The target, a type II toxin-antitoxin system RelE/ParE family toxin from Sphingomonas (possibly one domain of it): MKDIRWAKLATDDVEAIERWYRGVDQELAAKMLDRIVSSTRLLSDHALAGPIELYGTRRKRRVAGTPYNLFYRVTGDHVRVLRVLHHAQDQSRR

The starting design, a 71-residue minibinder: MRRRRYRTRTDLYRARFLALAERRGLSPEIVRRFDRRVDGSRGRLELAEFIELFFNAGLSDSEIRDALRAA

In silico complex, binder last:
Amino acid sequence: MKDIRWAKLATDDVEAIERWYRGVDQELAAKMLDRIVSSTRLLSDHALAGPIELYGTRRKRRVAGTPYNLFYRVTGDHVRVLRVLHHAQDQSRR
Amino acid sequence: MRRRRYRTRTDLYRARFLALAERRGLSPEIVRRFDRRVDGSRGRLELAEFIELFFNAGLSDSEIRDALRAA
Repeated sequence: MKDIRWAKLATDDVEAIERWYRGVDQELAAKMLDRIVSSTRLLSDHALAGPIELYGTRRKRRVAGTPYNLFYRVTGDHVRVLRVLHHAQDQSRR
Repeated sequence: MRRRRYRTRTDLYRARFLALAERRGLSPEIVRRFDRRVDGSRGRLELAEFIELFFNAGLSDSEIRDALRAA
């Protein structure tokens, strides 16, 4: 299992998501955080189970049960989460 | 004069982590690493940074969810 680290933009993304859902329903905000935690666990485990691309390749994984994707990179012995974006927003990476 | 000690999300999450660490007998090294990161942040950690710290300290998904629950 690899350690997880979060880029600043990804931490901003998570705060914005929680804030938005808290404005709708506090319980929904809690569920969103729980889904993000579960997806982070899967990234750590998945990075150990399959081939690791060390050539700076950004990867994308859906946060299960939500409209969000995690964008991440595996570098050395950890996973670095770069962004957490709504799937309608991920076109900004062309 | 009374001082309110539980004013920040960081203070709440730290207290919950320390209680869990004592209950589970997490190694002092793990606890010191957590404390150094919190102290270095001057008590201003983001949600994802707590997820990072809890995850890397070896907490389960259910323990992390409980630690992050609303006040």

The site combined a target strand, bearing D3, I4 and W6, with a helical surface. There the nonpolar V14, L33 and V37 lay among charged residues, including the acids D12, E15, E18 and D34 and the base R41. The binder laid helix 3 across this surface, with further contacts from helices 1 and 4 and nearby loops. All structures and binding changes described here are a computational model's predictions, not observations.

The first trial was E46->D + A48->G + E49->R + E52->A. Binder loop residue E46 had formed a salt bridge with target K8 but lay near the like-charged D12 and E15. In helix 3, A48 had rested on target W6, T11 and V14, E49 had grazed T11, and E52 had lain along the target strand, hydrogen-bonding to the W6 backbone. The calculation strongly disfavored the variant and found no reliable binding pose. Glycine may have removed packing and loosened the helix, but no mutation could be blamed individually.

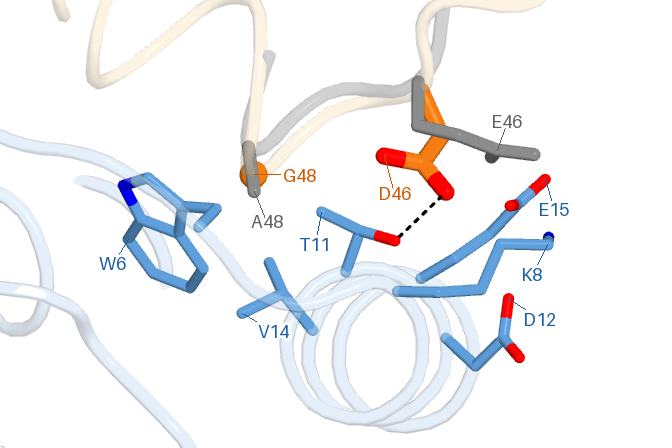
E46->D and A48->G near target W6, K8, T11 and E15, with old side chains gray, new ones orange and target residues blue. Each close-up shows one of several predicted models, with close polar atoms joined by dashes; a bond that most other predictions lack is treated as absent in the text.

Trial 2 applied R9->K + E46->I + N56->V + S60->E to the starting design. In binder helix 1, R9 had paired with target E15, which E46 also touched. N56, in helix 3, had hydrogen-bonded to the target's I4 backbone, and loop residue S60 had brushed target R41. This combination ranked far lower, with no dependable pose. Valine cannot make a side-chain hydrogen bond, which was one possible cost among several.

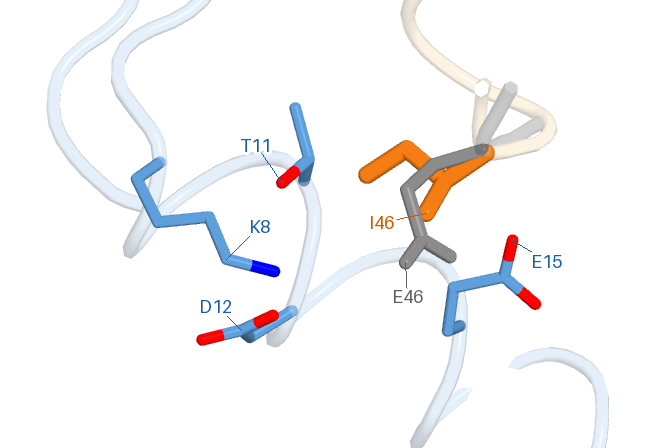
E46->I overlaid on the earlier design's pose, beside target K8, T11, D12 and E15.

Trial 3 made the single mutation F55->L in binder helix 3, where the ring had lain against target I4, T40, R41 and S44. It was predicted to be helpful and became the best design so far. Leucine touched only T40 and R41, and binder R65 lost contact with target D34. The shrinking contacts did not explain the gain; perhaps the smaller side chain let the helix settle more comfortably.

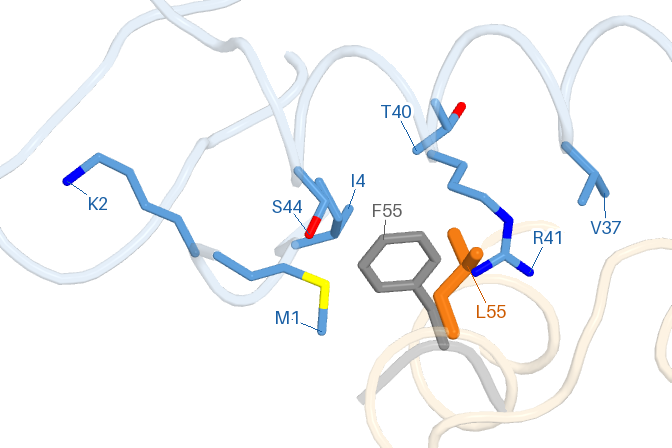
F55->L among target I4, V37, T40, R41 and S44.

On that background, trial 4 introduced E46->V + I51->E + E52->R + L59->I. Binder E46 had touched target T11 and E15, I51 in helix 3 had covered target V37, and E52 had followed the target strand. The backbone of loop residue L59 had hydrogen-bonded to target R41. The set was computed to be very unfavorable, and no convincing complex emerged. Placing a carboxylate against nonpolar V37 may have been costly, as may bringing arginine near the target's R5.

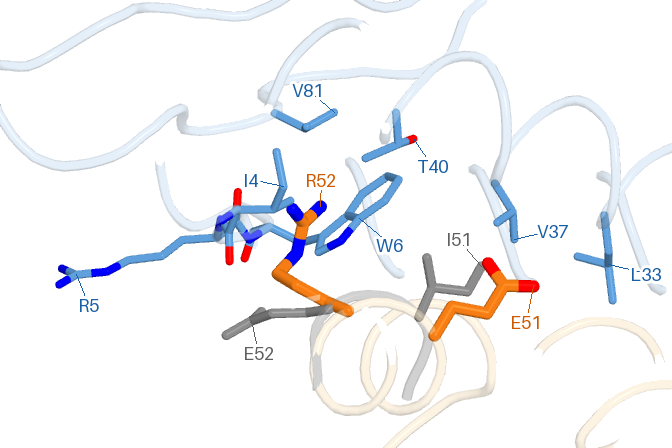
E52->R and I51->E overlaid on the earlier design's pose, near target I4, R5, W6 and V37.

In trial 5, S60->T altered a binder loop residue that had only skimmed target R41. The mutation was predicted to be harmless but brought no gain, and was not kept. Threonine made the same glancing contact, suggesting that its extra methyl group had little to reach.

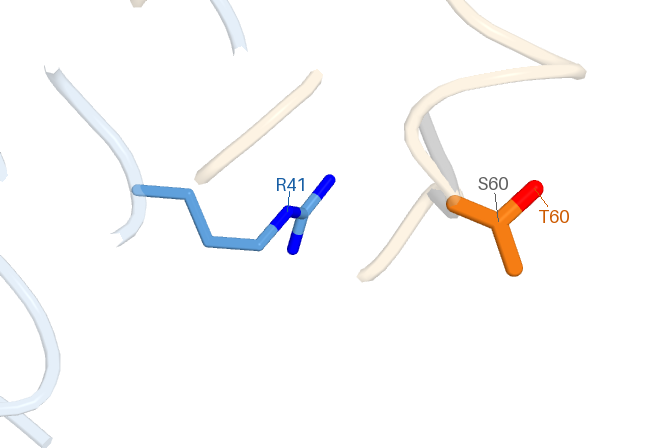
S60->T beside target R41.

Trial 6 combined E46->M + A48->P + E52->Y + L59->A. Binder E46 had met target T11 and E15, E52 the strand, and L59 target R41. A48, besides its packing, now made a backbone hydrogen bond to target W6. The variant was expected to be a much weaker binder and could not be placed with confidence. Proline lacks an amide hydrogen and constrains the backbone, making it a plausible, though unproven, culprit.

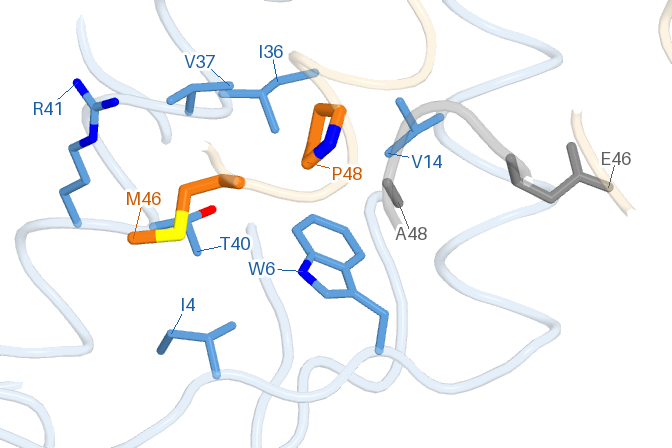
A48->P and E46->M, with target I4, W6, V14 and V37.

Trial 7 returned to binder position 55 with L55->A, replacing the leucine that leaned on target T40 and R41. It ranked far below the best design so far and yielded no trustworthy pose. Taken with trial 3, this suggested a preferred size: phenylalanine was workable, leucine fitted better, and alanine left too little to hold the surface.

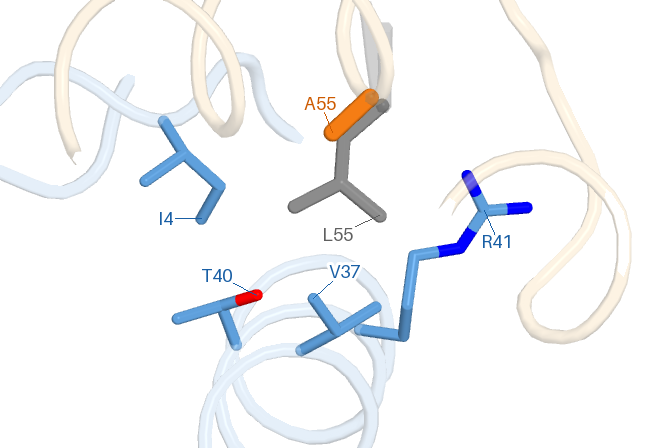
L55->A near target I4, V37, T40 and R41.

Trial 8 tested D61->S in binder helix 4. The aspartate had hydrogen-bonded to target S38 and lain against R41 in a salt bridge. The calculation disfavored the change. Serine hydrogen-bonded to R41, but the ion pair and the link to S38 were gone. A neutral hydroxyl was apparently only a partial substitute for a carboxylate facing arginine.

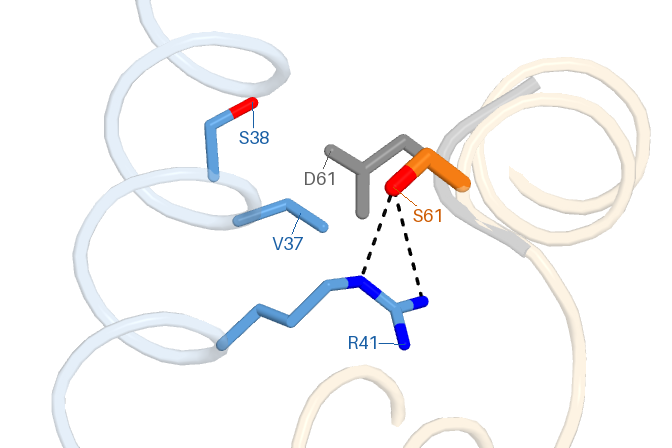
D61->S with target V37, S38 and R41.

In trial 9, E46->K reversed the charge of the binder loop residue that sat against target T11 and E15, acid beside acid. The mutation was computed to be favorable and was carried forward. Lysine kept both contacts and formed a salt bridge with target D12, while binder A70 came to touch target Q26. The likely benefit was that repulsion from an acidic patch had become attraction.

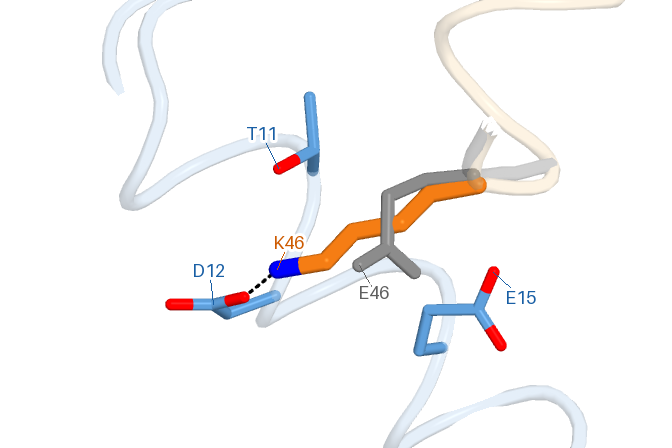
E46->K beside target T11, D12 and E15.

Trial 10 made D61->A, removing the binder carboxylate that engaged target S38 and R41. This was predicted to be very harmful. Alanine only grazed target D34, V37, S38 and R41, and binder A70 lost its contact with target Q26. Unlike serine, alanine offered no side-chain hydrogen bond in place of the salt bridge, which may explain the larger penalty.

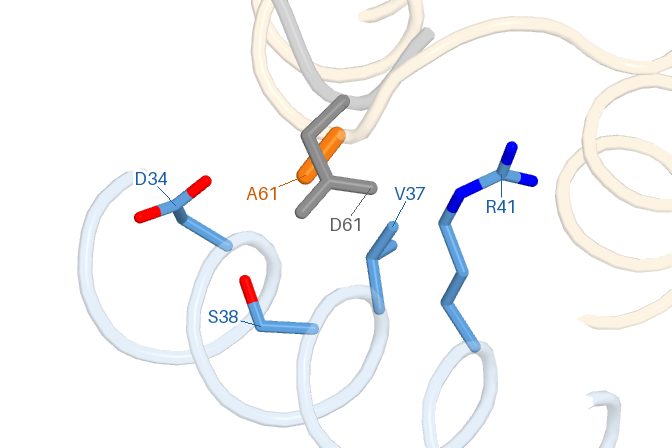
D61->A among target D34, V37, S38 and R41.

Trial 11 brought together D11->A + E49->D + E52->A + S60->T. Binder D11, in helix 1, had no lasting target contact, while E49 and S60 had brushed target T11 and R41, respectively. E52 had touched target I4, R5 and W6 and bonded to the W6 backbone. The variant ranked higher and became the best design so far. A52 touched only I4, D49 grazed W6 and T11, and the other two positions changed no contacts. Nothing in these contacts explained the gain, and only S60->T had been tested alone, without effect. Evidently the hydrogen bond from E52 was dispensable here.

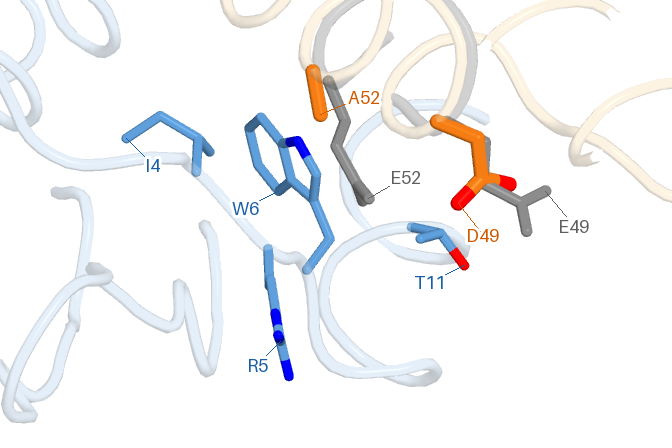
E52->A and E49->D near target I4, R5, W6 and T11.

Trial 12 comprised D39->E + K46->T + T60->S + D61->L. Binder D39, in helix 2, had no persistent target contact, and T60 had skimmed target R41. K46 and D61 had formed salt bridges with target D12 and R41, respectively. The result was expected to be a weaker binder. T46 still touched target T11 and E15, L61 lay against V37, S38 and R41, and binder L68 reached target L33. Both salt bridges were lost, however, and the added nonpolar contact seemingly repaid only part of the cost.

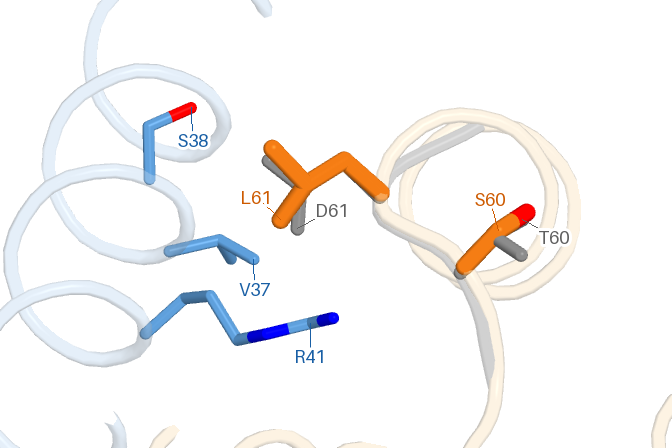
D61->L and T60->S beside target V37, S38 and R41.

Trial 13 was R65->Y in binder helix 4, where the arginine had by then formed a salt bridge with target D34. The design ranked about level, and arginine stayed. Tyrosine lay against target D34 and V37, while binder R69 took over the pairing with D34 and touched target A30. Binder I51 also reached target T40, but D61 lost its hydrogen bond to target S38. These gains and losses may have canceled.

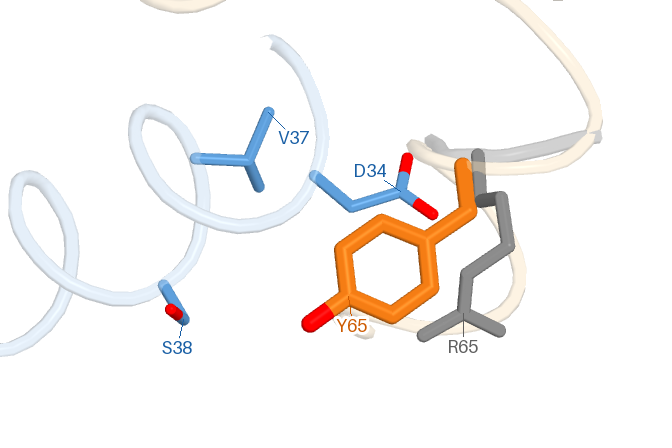
R65->Y with target D34, V37 and S38.

Trial 14 examined A48->F. The binder's alanine had nestled against target W6, T11 and V14, its backbone bonded to W6. The mutation was strongly disfavored by the calculation, which gave no credible pose. Helix 3 probably approached the target too closely here to accommodate a ring.

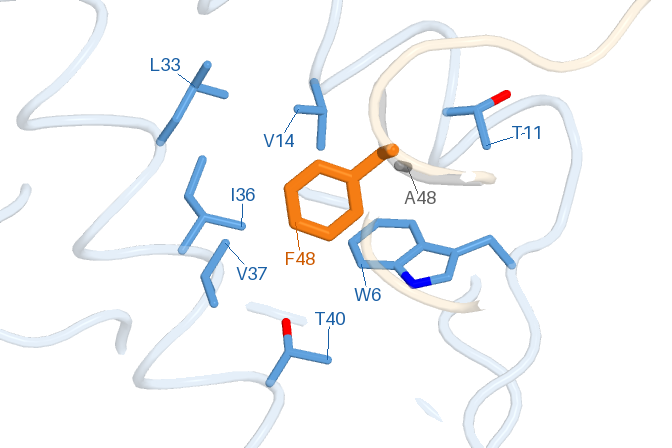
A48->F among target W6, T11, V14, L33 and V37.

Trial 15 joined R9->A + A48->S + L59->E + I64->V. Binder R9 had paired with target E15, A48 had sat against target W6, and the L59 backbone had bonded to target R41. I64, in helix 4, had touched target V37. The combination was computed to be highly unfavorable, and its pose remained unresolved. A lost salt bridge or a hydroxyl in a snug, largely nonpolar spot could have contributed, but the effects were inseparable.

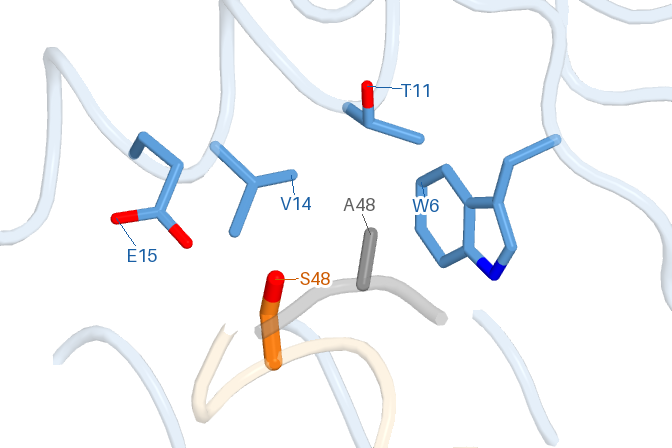
A48->S overlaid on the earlier design's pose, near target W6, T11, V14 and E15.

Trial 16 used L47->R + D61->S + I64->V + A70->M. Binder L47, in helix 3, had lain against target E15, E18 and L33, with a backbone hydrogen bond to E15. D61 had held target S38 and R41, I64 had touched V37, and loop residue A70 had met Q26. The variant ranked much lower and adopted a different pose. R47 paired with target E18 but approached the like-charged R22. S61 moved to target D34 and V37, V64 moved to L33, and M70 had no stable contact. The new salt bridge apparently could not offset the disruption, which included a mutation already disfavored in trial 8.

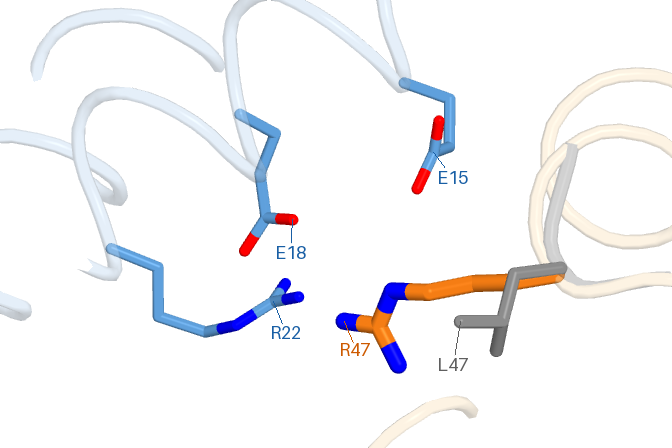
L47->R near target E15, E18 and R22, with the earlier binder overlaid on the variant's pose.

Trial 17 made K46->A + A52->E + T60->S + R69->A. Binder K46 had paired with target D12, A52 had touched target I4, T60 had brushed target R41, and loop residue R69 had no regular partner. The set was predicted to be harmful. A46 touched only target E15, whereas E52 regained its strand contacts and hydrogen bond. Losing the lysine was a likely cost, consistent with trial 9, though the restored glutamate may also have mattered.

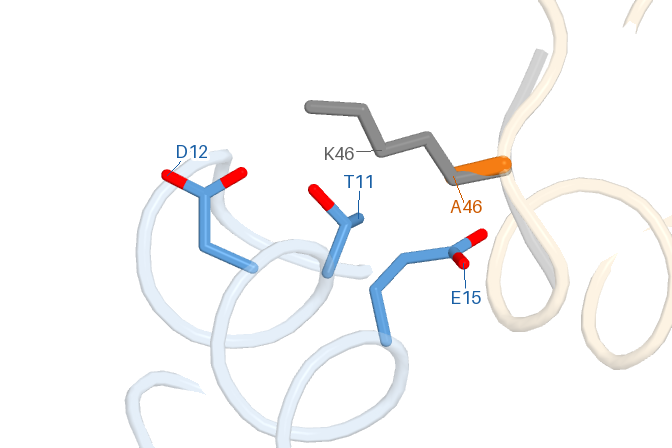
K46->A beside target T11, D12 and E15.

The best design overall was that of trial 11, carrying D11->A + E46->K + E49->D + E52->A + F55->L + S60->T. It ranked far higher than the start, with a confidently predicted interface.

Its sequence: MRRRRYRTRTALYRARFLALAERRGLSPEIVRRFDRRVDGSRGRLKLADFIALFLNAGLTDSEIRDALRAA

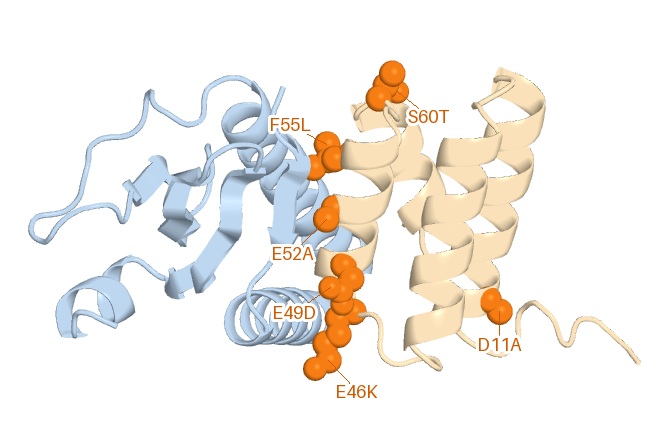
The final complex, with the target pale blue, the binder pale orange and side chains differing from the start as orange spheres.

Against this target, the predictions favor a closely fitted helix 3 flanked by complementary charges. Single mutations gave the clearest guidance: a small alanine at binder position 48 against target W6, T11 and V14; a medium-sized leucine at 55 against target T40 and R41; lysine at 46 facing target D12 and E15; and aspartate at 61 engaging target S38 and R41.

The favored design also kept nonpolar L47, I51 and I64 over target L33 and V37, R9 paired with target E15, and N56 bonded to the target strand, although these were never varied alone. Binder position 52 accepted alanine, 60 took serine or threonine, and 65 took arginine or tyrosine. The predictions argue against bulk at 48, a ring or a mere methyl group at 55, an acid at 46, and loss of the negative charge at 61.